# Replacements in a nanobody against cytidine deaminase

The target is cytidine deaminase from a Saprospiraceae bacterium.

Target sequence: MKEKISIEYSIYESISSIEPTQQELLQSAYNSSKNAYAPYSHFNVGAAILLEDQTIICGNNQENASYPCGICAERNAIHNVRANYPDFKIHSIAITTFRLLKQSIPATPCGLCRQVLSETEQNNGSVIELILGHPEGKVFIFNSCQSLLPLAFQSKNLFN

Starting nanobody: QVQLVESGGGLVQAGGSLRLSCAASGFTIINAFMTWYRQAPGKEREWVAAIRVISGSIHYADSVKGRFTISRDNAKNTVYLQMNSLKPEDTAVYYCNVEVPDEDRILVKYWGQGTQVTVSA

This is the structural model for those sequences.
């Protein structure tokens, strides 16, 4: 027997086509990317998180000469939220790069960051909208962070 | 209860001006993201101006940049839309919108009943 999992997301050709809250969040992620510490890859990434009270928390990637010690932008922002706003629900997360990528297609999270996003959503108690884009490029919008990691490892598997 | 009441619509000649008001109750606008939308007959609802009140960050759709100005009065818990150099294509019902948490702590959009703006040639 075979099973099928489909991933749906919306594609917008420019930032001007998405909702104003989404535009603002993506712009905030972009502004945060300017301050990334990326001396080894030169690949600056920014993230912005919209909380239930309309607070916006930003993050950026912080590299290390030992690459496993680095932290991605979305994880940096999520850790800030969990440290300073531990009881707040997250509504949405925007991620962008400082540079506009080829064909204006946005960067997507790496596998480690997809696991962080997936567990963050699981613990959030509601889906988290994920906005991947660039202020001068295309924008991809996923209704749920778990869309990027089908059949993800779940924390409930540890509680037996 | 979250309530939004728009006012200030009417009939105006092309090139004229109107000021819309959105009076909010059931929440304070200070921490809100407030948006003006419009819907012309037979068309989909579209946003035109938005403000994140606490930061003062303001956004305009390209079709209204330079002609419309969004503002707020926190003491009156009210958001305004100043519409100048009005064109017949600005004819629509204008709606105020806010995103605030519902009972399940999920951000949801709330709408007013709208105010009609009609711009004659």
């Amino acid at each position: 027997m075979k099973e099928k999992i489909s991933i749906e997301y919306s594609i917008y050709e420019s930032i001007s086509s998405i909702e104003p809250t989404q535009q603002e969040l993506l712009q905030s992620a972009y502004n945060s990317s300017k301050n990334a510490y990326a001396p080894y890859s030169h690949f600056n990434v920014g993230a912005a998180i919209l909380l239930e009270d309309q607070t916006i928390i930003c993050g950026n990637n912080q590299e290390n000469a030992s690459y496993p010690c680095g932290i991605c932008a979305e994880r940096n922002a999520i850790h800030n939220v969990r440290a300073n706003y531990p009881d707040f629900k997250i509504h949405s997360i925007a991620i962008t790069t400082f540079r506009l990528l080829k064909q204006s297609i946005p960067a997507t999270p790496c596998g480690l960051c997809r696991q962080v996003l997936s567990e963050t959503e699981q613990n959030n108690g509601s889906v988290i909208e994920l906005i991947l884009g660039h202020p001068e490029g295309k924008v991809f919008i996923f209704n749920s962070c778990q869309s990027l990691l089908p059949l993800a490892f779940q924390s409930k598997n540890l509680f037996n | 209860q979250v309530q939004l009441v728009e006012s200030g619509g009417g009939l105006v000649q092309a090139g004229g001006s109107l000021r819309l008001s959105c009076a909010a109750s059931g929440f304070t606008i200070i921490n809100a993201f407030m948006t003006w939308y419009r819907q012309a007959p037979g068309k989909e609802r579209e946003w035109v101006a938005a403000i994140r009140v606490i930061s003062g960050s303001i956004h305009y759709a390209d079709s209204v940049k330079g002609r419309f100005t969004i503002s707020r009065d926190n003491a009156k818990n009210t958001v305004y839309l100043q519409m100048n150099s009005l064109k017949p294509e600005d004819t629509a019902v204008y709606y105020c919108n806010v995103e605030v948490p519902d009972e399940d702590r999920i951000l949801v959009k709330y709408w007013g009943q709208g105010t009609q703006v009609t711009v004659s040639a």

All structures and effects on binding described here are predicted by computation, and none has been measured.

## Step 1: F33Y and L107R

Binder Phe33, in CDR1 (numbering is sequential along each chain), rests on target Pro20 and Thr21. Binder Leu107, in CDR3, lies against target Leu50, Glu52 and His91.

Together, the replacements are predicted to destabilize the complex greatly, so the starting nanobody remains the parent sequence. The variant cannot be placed reliably on the target. A charged arginine may suit the surface around target Leu50 poorly, but this pair cannot tell us which replacement is responsible.

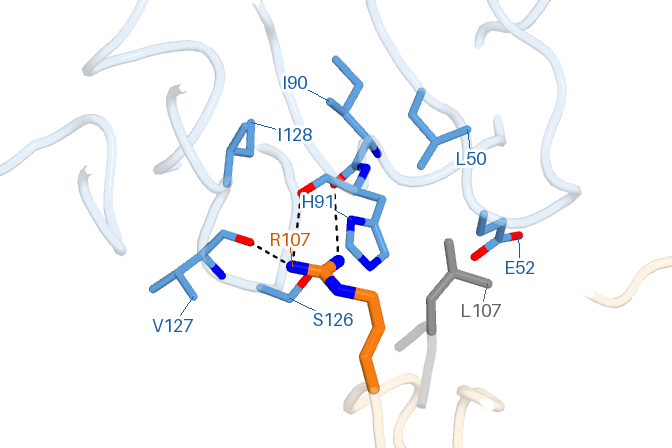
L107R near target Leu50, Glu52 and His91, with the old side chain gray, the new one orange and target residues blue. These views use one predicted model apiece and draw its polar contacts as dashes; only those that persist from model to model count as bonds in the text.

## Step 2: R52Y and R105W

Binder Arg52, in CDR2, forms a salt bridge with target Glu24, hydrogen-bonds to Gln54 and touches Ile56. Binder Arg105, in CDR3, pairs with target Glu52, lies along Lys89 and hydrogen-bonds to the Asp87 backbone.

The modelled interaction gets much weaker, and both arginines stay. No dependable binding geometry emerges. Aromatic side chains cannot supply either salt bridge, which is a likely cause.

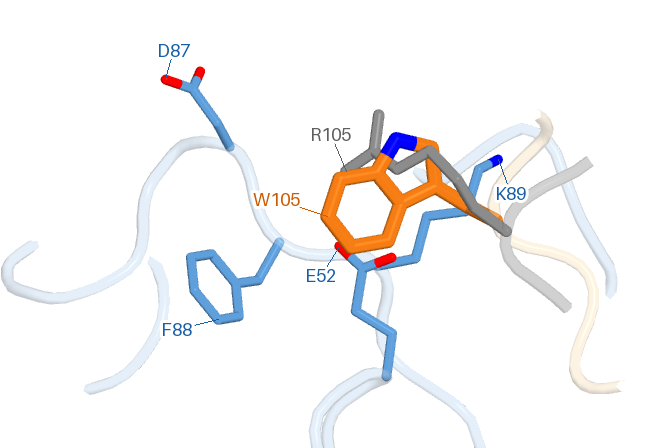
R105W laid onto the parent's pose, beside target Glu52, Asp87, Phe88 and Lys89.

## Step 3: R52K and I106V

Lysine keeps the charge that binder Arg52 presents to target Glu24. Valine shortens binder Ile106, a CDR3 residue touching target Ser126.

A large predicted destabilization follows, and the pair is dropped. The nanobody's position is uncertain. Lysine may be unable to reproduce arginine's spread of hydrogen bonds, although the valine could also contribute.

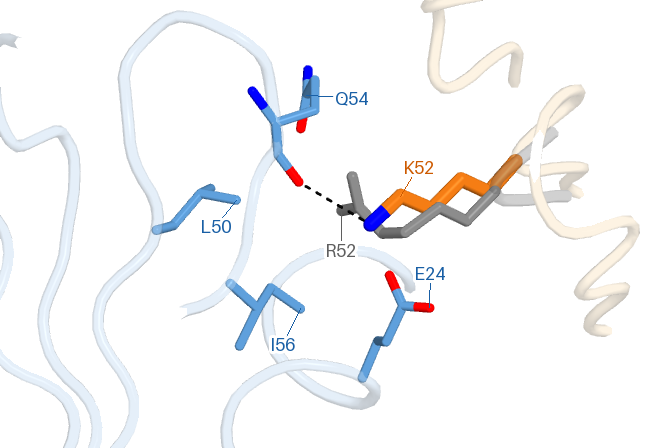
R52K with target Glu24, Leu50, Gln54 and Ile56.

## Step 4: D102N and L107I

In the binder's CDR3, Asp102 has no lasting contact with the target, while Leu107 covers target Leu50, Glu52 and His91.

The modelled interaction gets stronger, and both replacements enter the parent sequence. Binder Asn102 still has no steady partner, and Ile107 keeps the same neighbors. Elsewhere, binder Arg52 gains a hydrogen bond to target Thr21, binder Glu99 touches that threonine, and binder Ile54 meets target Gln54. Binder Ala50 and Ser57 lose their respective contacts with target Pro20 and Glu24. Isoleucine's branching may adjust the fit, or removing a negative charge may help against this acidic surface.

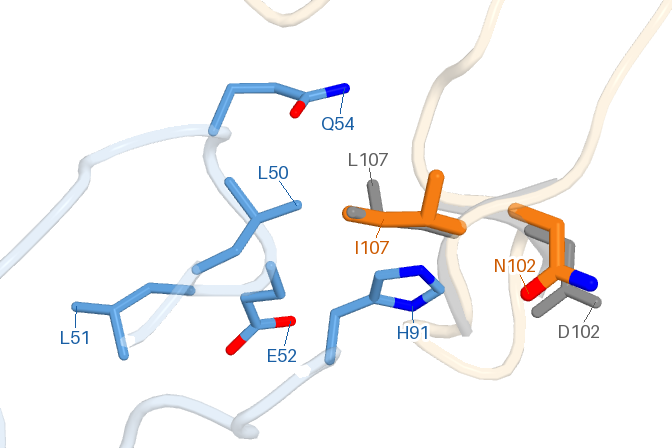
L107I and D102N, with target Leu50, Glu52, Gln54 and His91.

## Step 5: F33Y

This replacement adds a hydroxyl to binder Phe33, whose ring sits on target Pro20 and Thr21.

It is predicted to stabilize the complex and is carried forward. Tyr33 keeps the ring contacts, reaches target Gln54 and hydrogen-bonds to the backbone of target Pro20 and Thr21. Among other shifts, binder Ser57 regains its bond to target Glu24, while binder Ile107 slips off target Leu50. The hydroxyl probably helps by anchoring the ring to the start of the target helix. In hindsight, L107R is the likelier source of the loss in step 1.

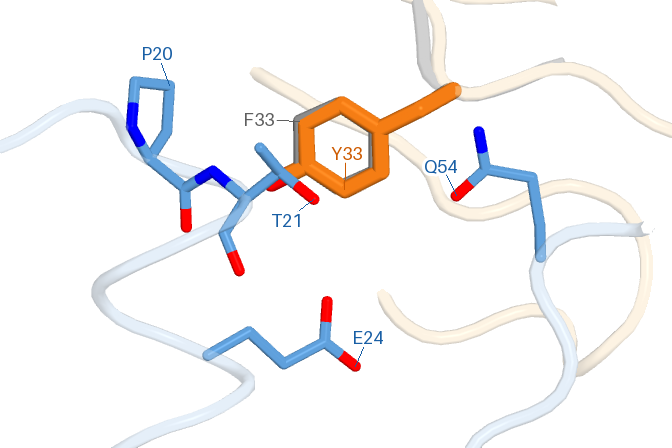
F33Y beside target Pro20, Thr21, Glu24 and Gln54.

## Step 6: H59R and I107K

Binder His59, in CDR2, touches and hydrogen-bonds to target Glu24. Binder Ile107 contacts target Glu52 and His91.

With both made positively charged, the modelled interaction becomes far weaker, and the parent sequence stands. There is no trustworthy pose to inspect. A nearby acidic residue is evidently no guarantee that a long, basic side chain will fit.

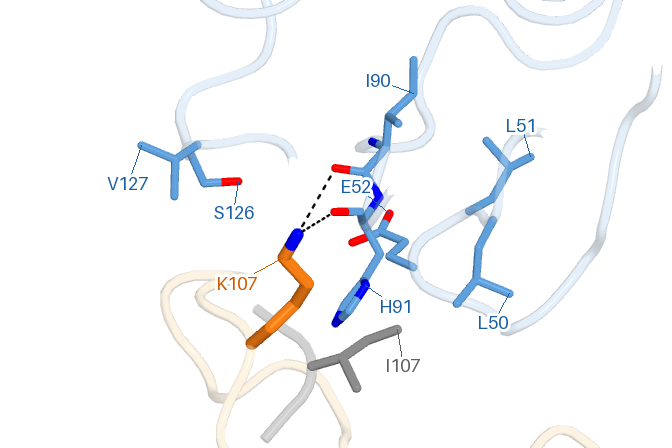
I107K among target Leu50, Glu52, His91 and Ser126.

## Step 7: N31S and P101A

Binder Asn31, in CDR1, leans on target Asp53, and binder Pro101, in CDR3, only grazes target Glu52.

The pair is predicted to stabilize the complex and joins the parent sequence. Ser31 and Ala101 make the same contacts as their predecessors, and binder Glu99 recovers a contact with target Thr21 that lapsed in step 5. The contacts do little to explain the gain. Removing proline might let CDR3 settle more comfortably, but either replacement could be responsible.

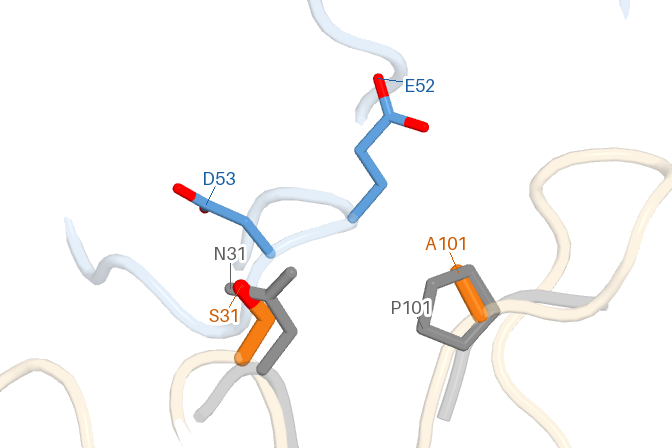
N31S and P101A with target Glu52 and Asp53.

## Step 8: S57N

Binder Ser57, in CDR2, offers a hydrogen bond to target Glu24.

With asparagine there, the modelled interaction is essentially unchanged, so serine is retained. Asn57 bonds to the same glutamate, suggesting that either small polar side chain can do the job.

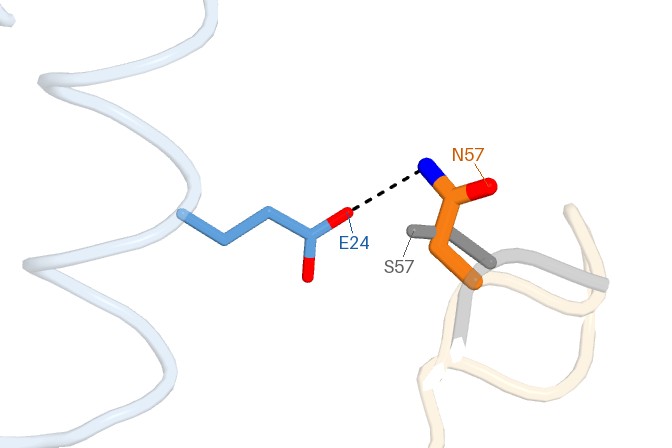
S57N next to target Glu24.

## Step 9: R52G and I107L

Binder Arg52 now links target Thr21, Glu24, Gln54 and Ile56. Binder Ile107, which again touches target Leu50 as well as Glu52 and His91, reverts to leucine.

The prediction is a severely destabilized complex, and neither replacement is kept. No clear docking arrangement is found. Since leucine was compatible with the starting interface, suspicion falls mainly on glycine, which removes the whole arginine side chain.

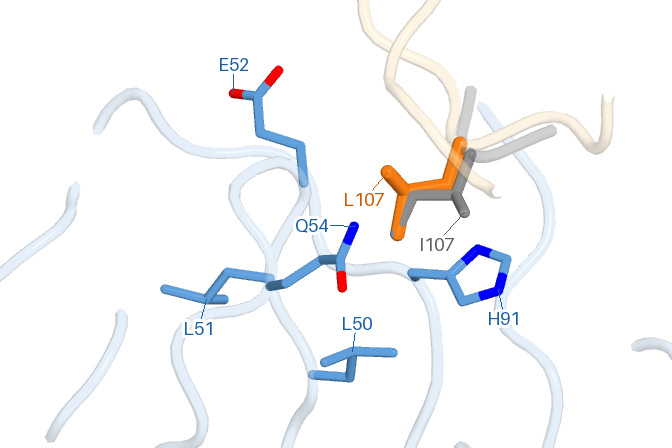
I107L against target Leu50, Glu52, Gln54 and His91.

## Step 10: T35R and D104Y

Binder Thr35, in CDR1, makes only glancing contact with target Pro20, as binder Asp104, in CDR3, does with target Lys89.

The modelled interaction weakens sharply, leaving the parent sequence as it is. Arg35 just brushes target Glu19 and Pro20, and Tyr104 hardly reaches target Lys89. Meanwhile, binder Tyr33 loses its hydrogen bonds to the target backbone, and binder His59 no longer presses against target Glu24. One reading is that the bulky arginine disturbs the neighboring Tyr33, though its effect is not isolated.

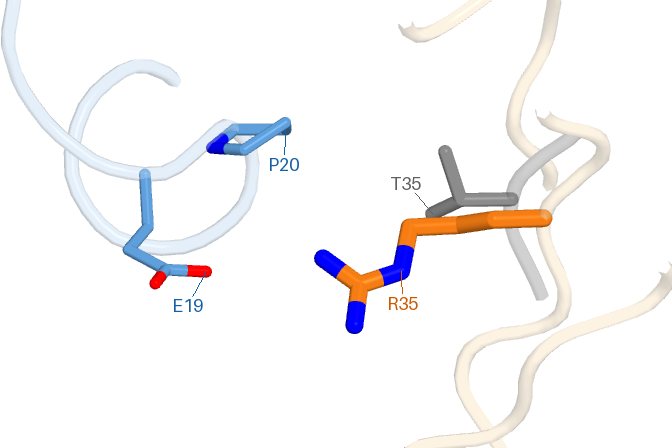
T35R near target Glu19 and Pro20.

## Step 11: S57I and I107P

Binder Ser57 hydrogen-bonds to target Glu24, and binder Ile107 spans target Leu50, Glu52 and His91.

These replacements are predicted to destabilize the complex strongly and are set aside. Ile57 touches target Glu24 without a hydrogen bond, and Pro107 reaches only target His91. Binder Glu99 gains contacts with that histidine, but binder Ser31 and Ile54 lose their target partners. The missing hydrogen bond and proline's shorter reach may both matter.

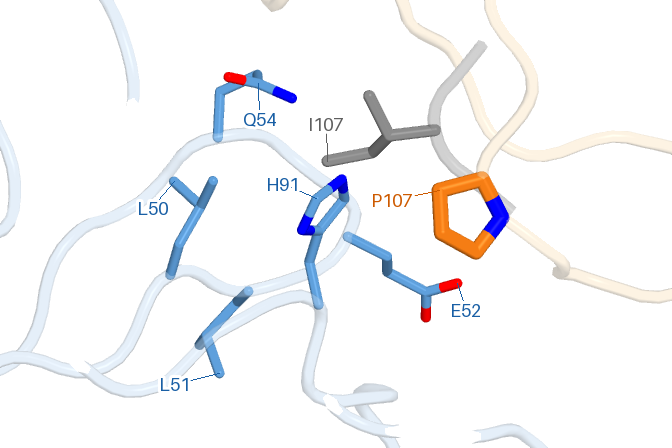
I107P with target Leu50, Glu52, Gln54 and His91.

## Step 12: I107R

Arginine alone now replaces binder Ile107 over target Leu50, Glu52 and His91.

The modelled interaction gets far weaker, so isoleucine stays. Of those partners, Arg107 keeps only His91, and it forms no salt bridge with target Glu52. Binder Tyr33 also loses its bond to the backbone of target Pro20. This patch appears to prefer a compact hydrophobic side chain, in agreement with steps 1 and 6.

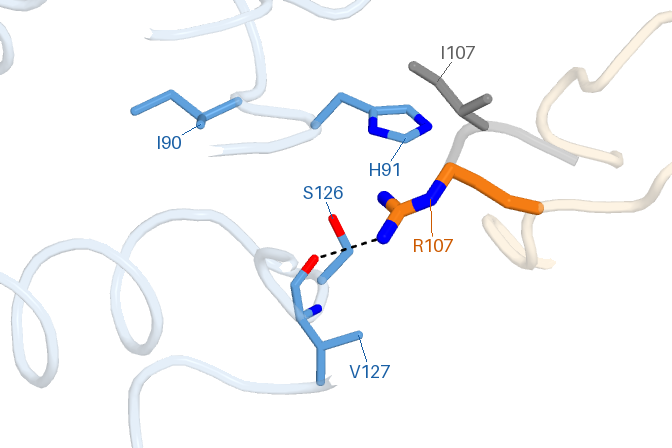
I107R, with the parent laid onto the new pose, near target Ile90, His91, Ser126 and Val127.

## Step 13: R52K

Lysine takes the place of binder Arg52, which pairs with target Glu24, hydrogen-bonds to Thr21 and Gln54, and rests on Ile56.

This is predicted to destabilize the complex greatly, and arginine is retained. The variant has no reliable pose. R52K by itself could therefore account for step 3. Charge alone seems insufficient, probably because arginine's flat guanidinium group can bond in several directions across a span that lysine's amine cannot cover.

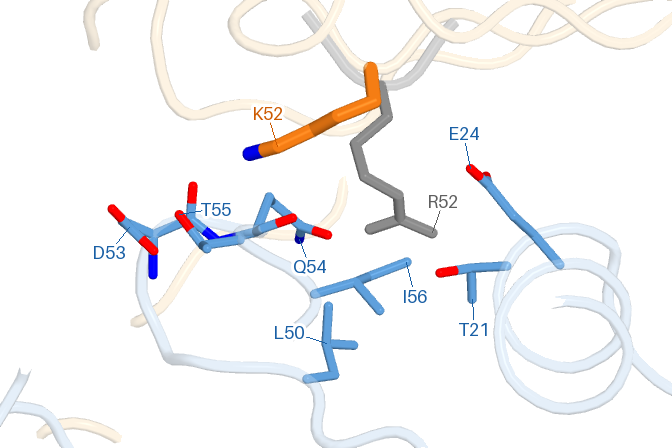
R52K laid onto the parent's pose, among target Thr21, Glu24, Gln54 and Ile56.

## Step 14: Y33N and I107N

Binder Tyr33 engages target Pro20, Thr21 and Gln54, while binder Ile107 sits on target Leu50, Glu52 and His91.

Asparagine at both positions makes the modelled interaction much weaker, and the variant is discarded. Its placement is unresolved. Small polar amides presumably lack the nonpolar surface that these sites use.

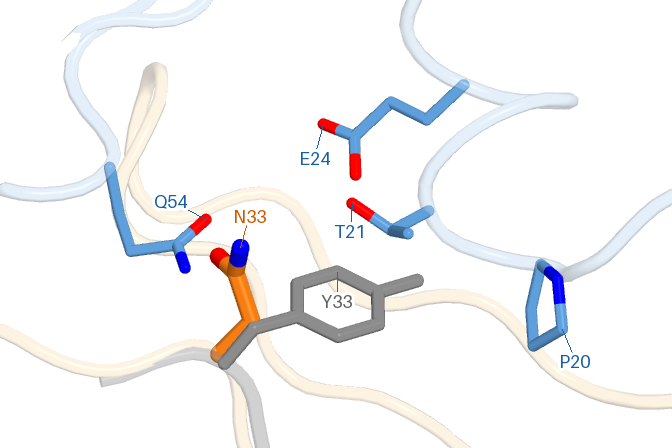
Y33N superimposed on the parent's pose, with target Pro20, Thr21, Glu24 and Gln54.

## Step 15: S31K

Binder Ser31, which touches target Asp53, becomes a positively charged lysine.

Predicted stability stays about level, and the parent sequence keeps serine. Lys31 touches the aspartate without forming a salt bridge. The position may be exposed enough to accept a longer side chain without benefiting from it.

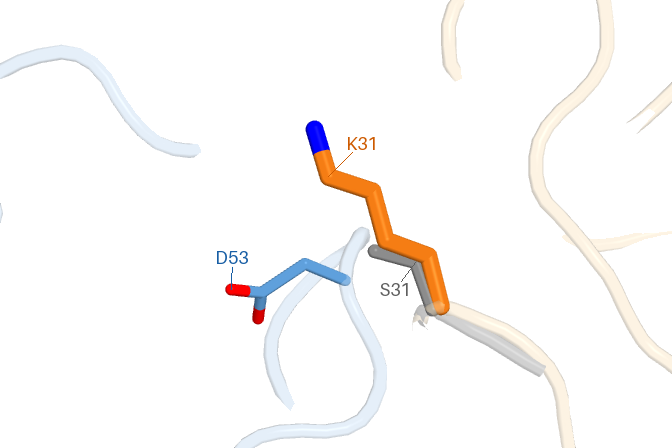
S31K beside target Asp53.

## Step 16: I54V and I107P

Binder Ile54, in CDR2, contacts target Gln54, and binder Ile107 lies across target Leu50, Glu52 and His91.

The complex is predicted to be heavily destabilized, so neither replacement is adopted. Val54 preserves its contact, whereas Pro107 again holds only target His91. Binder Glu99 loses its backbone hydrogen bond to target Gln54. Proline, shared with step 11, is the likelier cause, although it is not tested alone.

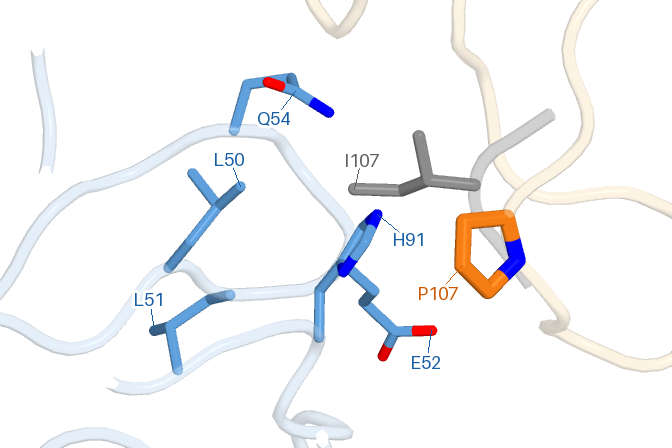
I107P near target Leu50, Glu52, Gln54 and His91.

## Step 17: Y33N

Only binder Tyr33 changes here. Its ring meets target Pro20, Thr21 and Gln54, and it hydrogen-bonds to the helix backbone.

The modelled interaction becomes much weaker, and tyrosine remains. No convincing pose is obtained, even with binder Ile107 intact. Asparagine can form hydrogen bonds, but it has no ring to lay against the proline and is probably too short to reach the same backbone atoms.

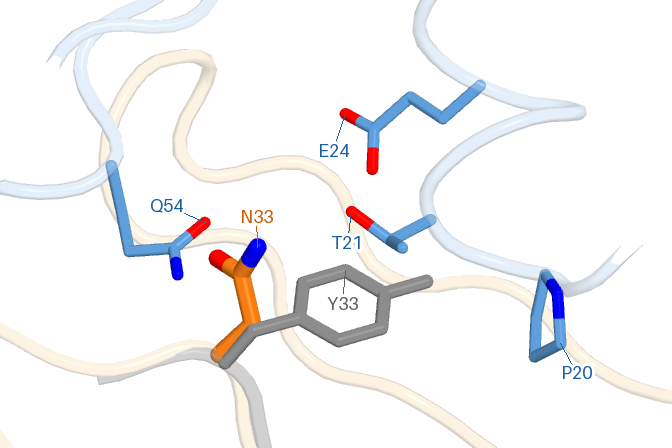
Y33N laid onto the parent's pose, beside target Pro20, Thr21, Glu24 and Gln54.

## The resulting nanobody

The best design comes from step 7 and carries N31S, F33Y, P101A, D102N and L107I. Its modelled interaction is far stronger than that of the starting nanobody, and its interface is predicted with confidence.

Final sequence: QVQLVESGGGLVQAGGSLRLSCAASGFTIISAYMTWYRQAPGKEREWVAAIRVISGSIHYADSVKGRFTISRDNAKNTVYLQMNSLKPEDTAVYYCNVEVANEDRIIVKYWGQGTQVTVSA

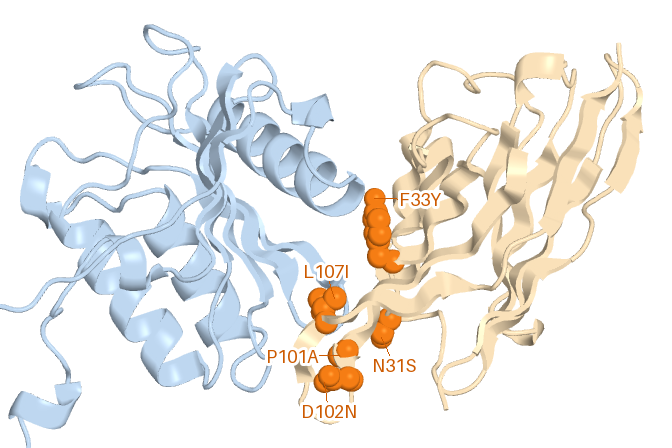
The whole final complex, with the target pale blue, the binder pale orange and side chains that differ from the start as orange spheres.

## What this target wants from a binder

The predictions most clearly favor arginine at binder position 52, tyrosine at 33 and a branched hydrophobic residue at 107. Arg52 ties target Thr21 and Glu24, on a helix, to Gln54 and Ile56, on a strand. Tyr33 combines ring contact with hydrogen bonds to the backbone of target Pro20 and Thr21. Ile107 covers target Leu50, Glu52 and His91, though any advantage over leucine cannot be separated from D102N.

Around these, binder Arg105 and Lys109 form salt bridges with target Glu52 and Glu19 respectively, binder His59 bonds to target Glu24, and framework Trp47 rests on target Pro20. Their individual contributions are untested. There is some freedom at binder position 57, which accepts serine or asparagine, and at 31, which accepts serine or lysine.

In the binder, the predictions argue against even lysine at 52, against asparagine at 33 and against arginine at 107. Paired replacements also cast doubt on lysine, asparagine or proline at 107, and on added bulk at 35 or 104. Although this target surface is acidic, no variant with extra positive charge strengthens the modelled interaction, so shape and hydrogen-bond geometry appear to be the better guides.